# Side-chain swaps in a minibinder against a bacterial BolA protein

The target is a bacterial BolA family protein (stress-induced morphogen), or possibly one domain of it. The site covers several strands, a neighbouring helix and the end of the chain.

Target sequence: MFEAAEIKRLIEQGMACEFVAIEGDDGVHFTGIVVSAEFEGKPKVRQHQAVYATLGKLMGNEIHALQLQTYTPGKWAEVRTDLGF

Starting binder, 93 residues: QKAREFMKEMRKGISGKRLIEILEDVRKKHKGKYARAIRRIKRLIRRLQKKDPGIRLPISENVVLDMFEDAANDPKDMIAFLRFLEAIVKLAQ

Co-folded model of the target and the binder:
């Protein structure tokens, strides 16, 4: 079992983030929102890869699935209120 | 809070059936340019579907569509995304 807070911490330690939210009530399947200016100009696949890289070998071992939504700060500003943030 | 509810609903990923439909649309749109990579991914999904016909993959449909739209005009990005999808499907095996 793994904690959403630890996933958030690892992501924030491994890349510059303007906002991170992680949820996972079963300790093995997680959802995440990551907002970073580092995503600017990158296709979404590269954005996801950058986040997964911060978690290293935990992906596929302790963390069975992490479903991501990634945003640049500008895109996040457009959607955050509608999503409840 | 509403935000927490949204994130719990994110948990549902794209169905295997829907992902196959999107992959076939991409294959046709690009005139078979990526056919080998797409065929490999479809085969892996169908293998999963034999074990679980309602299989859901750990990526949401809106992310899949956004990623294909982002990659549409750059073969390097398309290849990178197709490899990423293949890896996701393999993890679900």
């Amino acid at each position: 079992m793994f904690e959403a807070a630890e996933i958030k911490r690892l992501i924030e330690q491994g890349m510059a983030c303007e906002f991170v939210a992680i949820e996972g009530d079963d300790g093995v399947h997680f959802t995440g929102i990551v907002v970073s200016a580092e995503f600017e100009g990158k296709p979404k696949v590269r954005q996801h890869q950058a986040v997964y890289a911060t978690l290293g070998k935990l992906m596929g071992n302790e963390i069975h699935a992490l479903q991501l939504q990634t945003y640049t700060p500008g895109k996040w500003a457009e959607v955050r209120t509608d999503l409840g943030f | 809070q509403k935000a927490r509810e949204f994130m719990k609903e994110m948990r549902k990923g794209i169905s295997g059936k829907r992902l196959i439909e999107i992959l076939e649309d991409v294959r046709k749109k690009h005139k078979g340019k990526y056919a080998r990579a797409i065929r490999r991914i479809k085969r892996l999904i169908r293998r999963l579907q034999k074990k679980d016909p309602g299989i859901r993959l750990p990526i949401s449909e809106n992310v899949v569509l956004d990623m294909f739209e982002d990659a549409a005009n750059d073969p390097k990005d398309m290849i990178a995304f197709l490899r990423f999808l293949e890896a996701i499907v393999k993890l679900a095996q």

Structures and binding outcomes alike are computed, not measured. Binder helix 1 lies against the target's strands and tail, while helices 4 and 5 meet the target helix around K44 to Y52. Each trial modifies the incumbent, the best design so far. Residues belong to the binder unless marked as the target's.

## 1. A3K and D70P

A3, in helix 1, rests against target G84 and F85. D70, in helix 4, touches target P43 and hydrogen-bonds to the target K44 backbone. The predicted outcome is essentially unchanged affinity, so neither swap is kept.

K3 makes a backbone hydrogen bond with target L83, while P70 retains only the target P43 contact. Either both swaps are tolerated or their effects cancel.

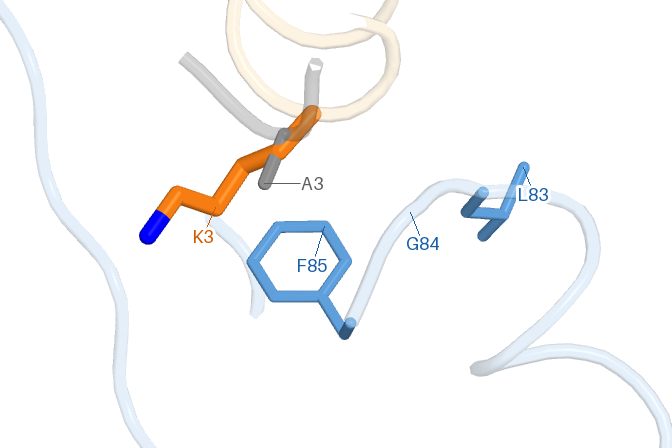
A3K beside target L83, G84 and F85, with the old side chain gray, the new one orange and target residues blue. Here and below, any dashes link polar atoms that lie close in one sampled model; a bond that most other predictions lack is treated as absent in the text.

## 2. D66L

D66, in helix 4, lies against target K44 and forms a salt bridge with it. After D66L, the binder is expected to hold the target more loosely than the incumbent does, so D66 stays.

The leucine cannot be placed reliably. An acidic side chain plausibly suits the neighbouring lysine better than a hydrocarbon does.

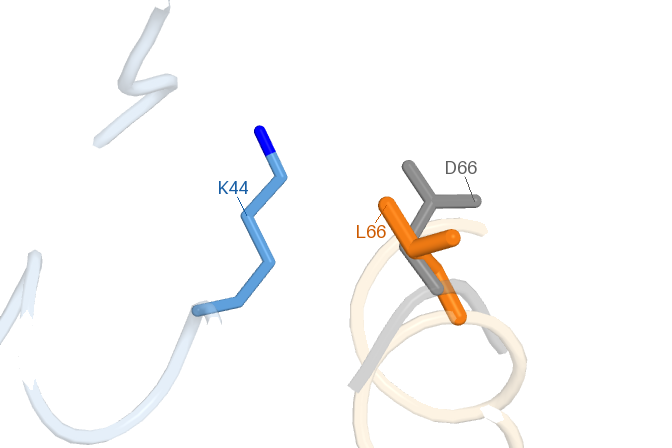
D66L beside target K44.

## 3. A87Y

A87, in helix 5, has no consistent target contact. A87Y brings a large improvement in predicted engagement and becomes the incumbent.

Y87 sits against target Y52, although F81 loses its packing with target V45. The aromatic ring probably buries surface that alanine is too short to reach.

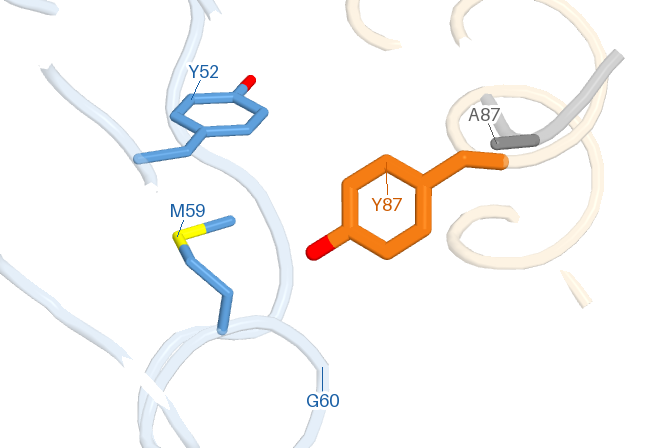
A87Y with target Y52, M59 and G60.

## 4. K12E and D70E

K12, in helix 1, grazes target Q67, and D70 contacts target P43 and the K44 backbone. The pair makes no real difference to modelled complex formation and is dropped.

E12 remains peripheral. E70 preserves the hydrogen bond and adds packing against target K44, suggesting that the longer acid can do the same job.

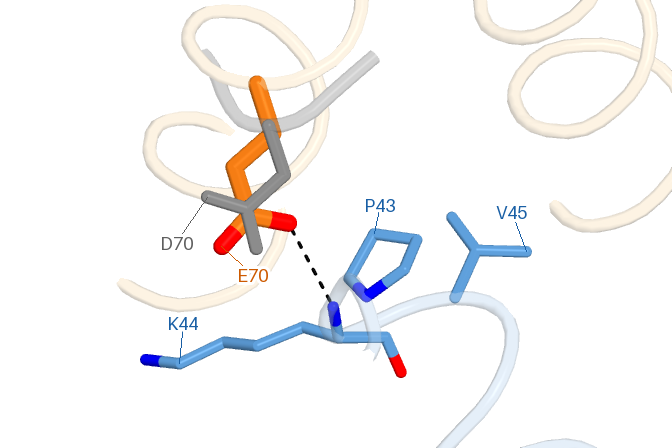
D70E with target P43, K44 and V45.

## 5. K2S

K2, in helix 1, hydrogen-bonds to the target D82 backbone and touches target L83 and G84. For K2S, computed affinity stays level, and the incumbent stands.

Serine only brushes target L83 and G84, so the lysine's contacts apparently contribute little.

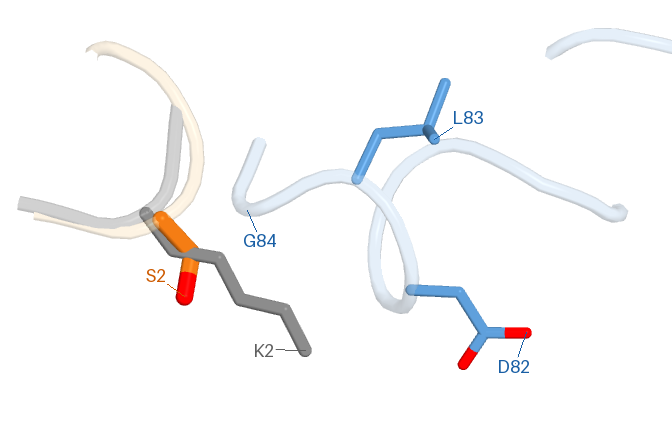
K2S near target D82, L83 and G84.

## 6. A80W

A80, in helix 5, sits just within reach of target V45, R46 and Q49. The prediction for A80W is a large loss of affinity, so alanine stays.

W80 presses against target V45, Q49 and Y52, but Y87 loses target Y52 and F84 loses target H48. The bulky indole seems to displace more useful packing.

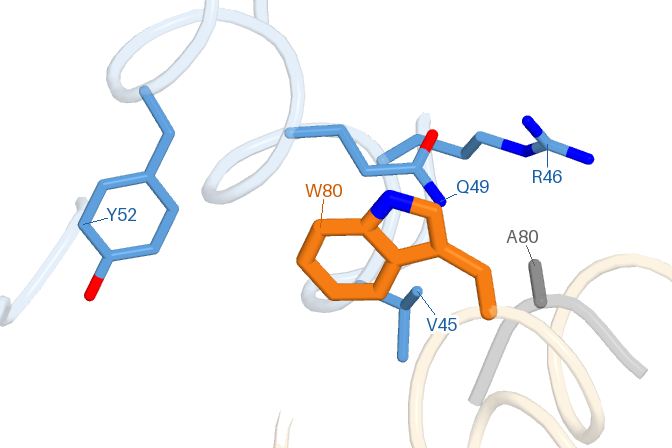
A80W with target V45, R46, Q49 and Y52.

## 7. V63R

V63, in helix 4, rests on target H48. With V63R, the modelled grip is far looser than the incumbent's, and the swap is discarded.

R63 hydrogen-bonds to target Q69, while S60 and N62 lose their bonds to it. The arginine also puts positive charge near target K44, so repulsion and crowding may both contribute.

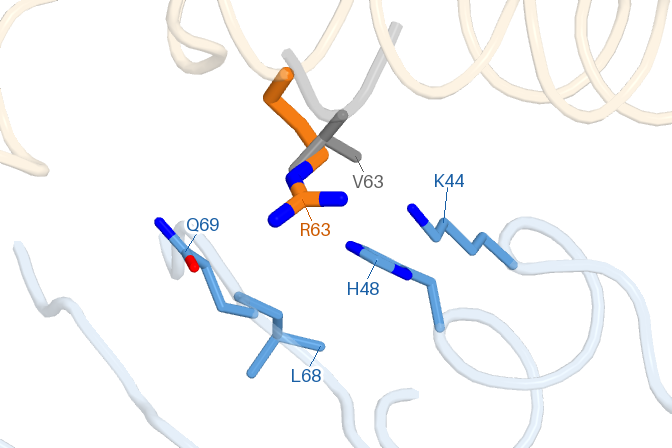
V63R among target K44, H48, L68 and Q69.

## 8. R11H and I88W

R11, in helix 1, salt-bridges to target D25, touches target T31 and makes a backbone hydrogen bond with target Q67. I88, in helix 5, skims target Y52. Predicted engagement suffers a large loss, and neither swap survives.

H11 gives up the salt bridge and lies against target H29, F30 and T31. W88 reaches target Y52, M59 and A65, while Y87 loses target Y52 and F84 loses target H48. The resemblance to A80W suggests crowding by tryptophan, though neither swap is tested alone.

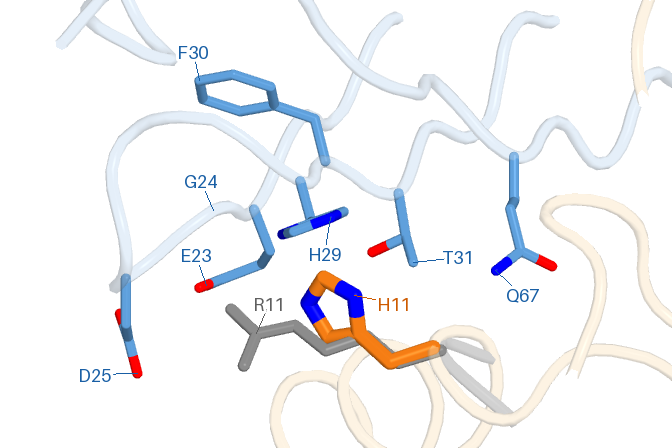
R11H with target residues including D25, H29, F30, T31 and Q67.

## 9. K76E

K76, in helix 5, makes only glancing contact with target R46. K76E has little consequence for computed complex formation and is not retained.

E76 is similarly marginal, probably too distant for a useful salt bridge.

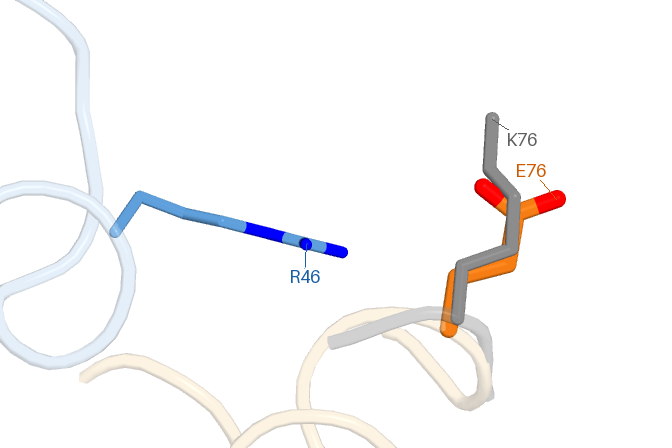
K76E near target R46.

## 10. K2L and I59D

K2 contacts target D82, L83 and G84, while loop residue I59 brushes target Q67. For this variant, predicted affinity falls steeply, leaving the incumbent in place.

L2 scarcely reaches the target's tail. D59 hydrogen-bonds to the target L68 backbone, but S60 and N62 lose their bonds to target Q69, and D66 loses its packing against target K44. Since K2S is tolerated, the new charge at 59 is the likelier cause, though this is unproven.

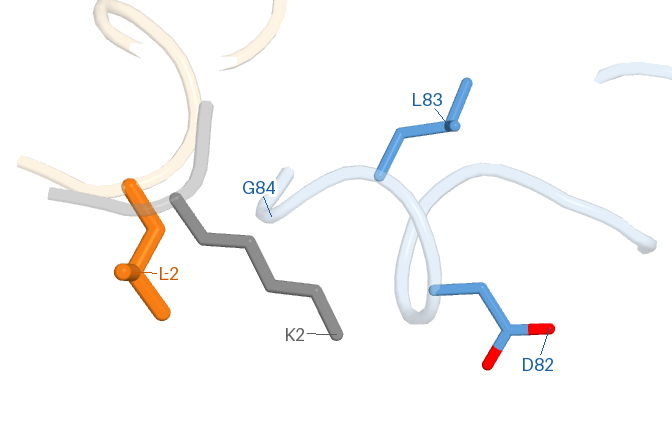
K2L near target D82, L83 and G84.

## 11. I59L

Here I59, at the fringe of target Q67, becomes leucine. No appreciable change in affinity is predicted, so isoleucine stays.

L59 and M10 gain backbone hydrogen bonds with target Q67, while R11 loses its own and N62 loses its bond to target Q69. This conservative swap appears to trade contacts of similar worth.

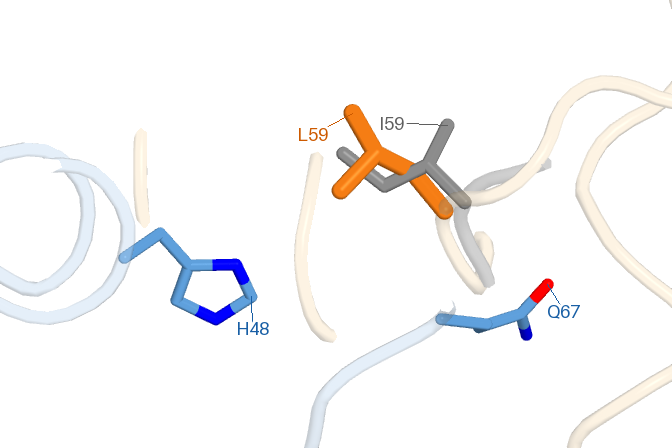
I59L with target H48 and Q67.

## 12. F81V

In the incumbent, F81 of helix 5 only grazes target V45. After F81V, the binder is predicted to hold on more tightly, making this the new incumbent.

V81 and A80 now both nestle against target V45, so the smaller side chain may let the helices fit more closely. The gain comes despite D66 losing its salt bridge with target K44.

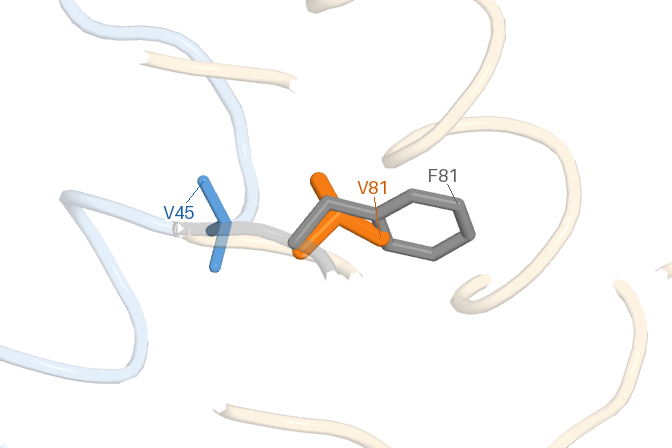
F81V beside target V45.

## 13. A3S and D77L

A3 touches target G84 and F85, and D77, in helix 5, salt-bridges to target R46. Modelled engagement improves, and both swaps join the incumbent.

S3 keeps alanine's contacts, whereas L77 exchanges the salt bridge for packing against target P43 and V45. Covering that nonpolar patch is a plausible explanation, but the credit belongs to the pair.

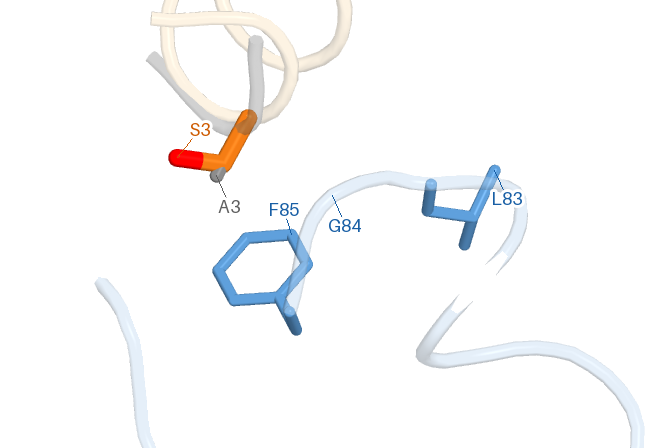
A3S beside target L83, G84 and F85.

## 14. F6E and R11D

In helix 1, F6 leans on target I33 and L83, while R11 touches target T31 and salt-bridges to target D25 and D26. Predicted complex formation is about the same, and the incumbent remains.

E6 hardly meets the target, K2 loses its hold on the target's tail, and D11 and G13 make backbone hydrogen bonds with target Q67. The contacts do not explain why losing so much costs so little.

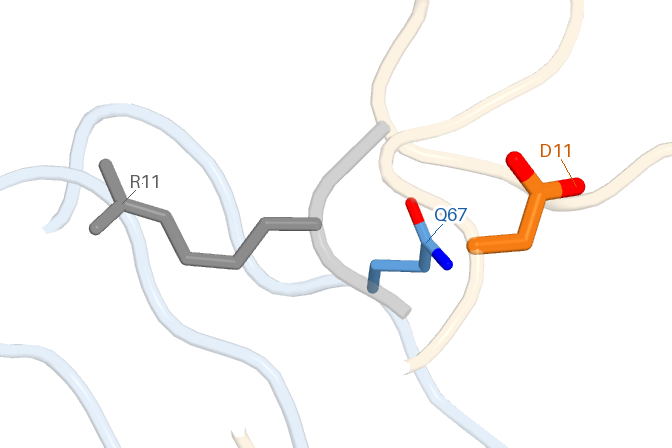
R11D near target Q67, with the old binder laid onto the new pose.

## 15. D70I

D70 still touches target P43 and hydrogen-bonds to the target K44 backbone. With D70I, computed affinity falls, so aspartate stays.

I70 cannot make that side-chain bond and only skims target P43. Elsewhere, R11's salt bridges and N62's bond to target Q69 disappear. Proline also lacks the bond in trial 1 without a net penalty, so isoleucine's branched shape may be part of the problem.

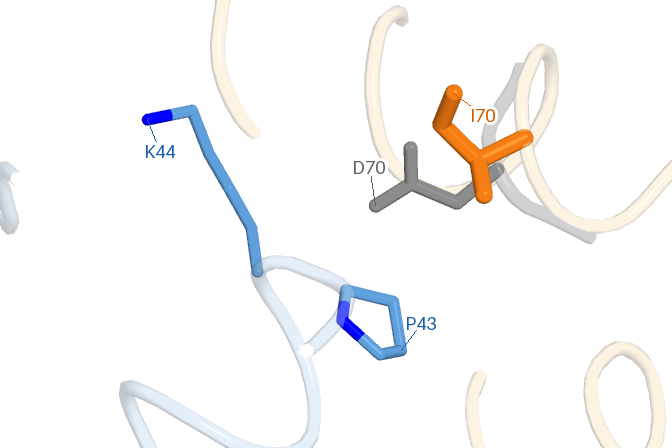
D70I with target P43 and K44.

## 16. V63H and D70Q

V63 rests on target H48, and D70 contacts target P43 and the K44 backbone. The predicted result is a loss of affinity, and both swaps are dropped.

Q70 preserves aspartate's contacts. H63 hydrogen-bonds to target H48, Q69 and the L68 backbone, but S60 loses its bond to target Q69. As with V63R, a larger polar residue may disturb this junction, although the pairing leaves that uncertain.

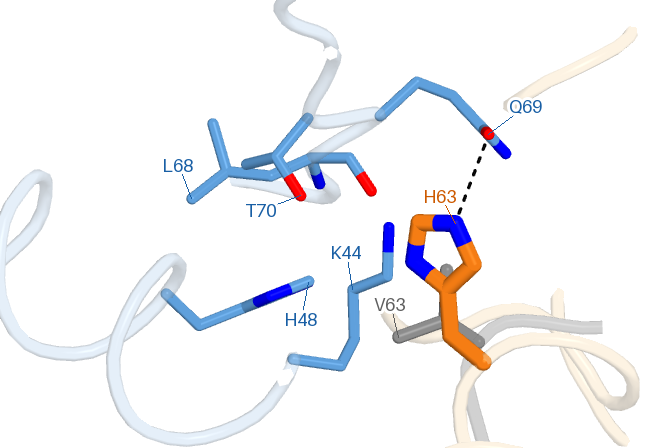
V63H among target K44, H48, L68, Q69 and T70.

## The best design and what the target wants

The final incumbent carries A3S, D77L, F81V and A87Y. It is predicted to bind far better than the start, with a confidently modelled interface.

Final sequence: QKSREFMKEMRKGISGKRLIEILEDVRKKHKGKYARAIRRIKRLIRRLQKKDPGIRLPISENVVLDMFEDAANDPKLMIAVLRFLEYIVKLAQ

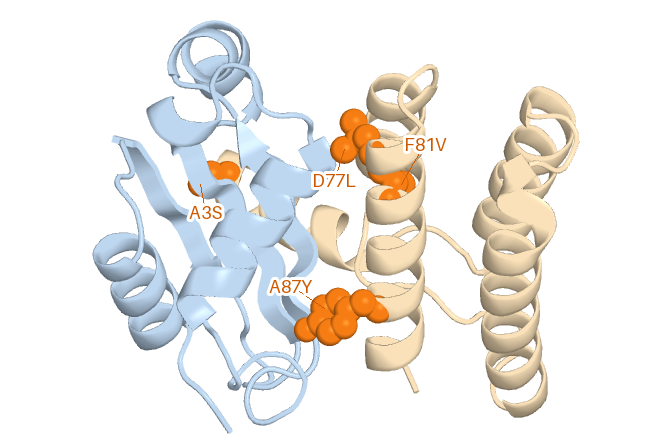
The final complex, with the target pale blue, the binder pale orange and side chains that differ from the start as orange spheres.

The predictions favor well-fitted hydrophobic packing along binder helix 5: tyrosine at 87 against target Y52, compact valine at 81 against target V45 and, alongside S3, leucine at 77 over target P43 and V45. In helix 4 they favor valine at 63, aspartate over leucine at 66, and an acid over isoleucine at 70. M7, M10, M67 and F84 also provide broad nonpolar contact, but are never varied. Positions 2, 6, 11, 12 and 76 each tolerate at least one substitution.

The predictions argue against tryptophan at 80 and arginine at 63 and, less certainly, against tryptophan at 88, histidine at 63 and aspartate at 59. Each of those variants makes new contacts while disrupting either Y87's packing against target Y52 or the existing hydrogen bonds to target Q69.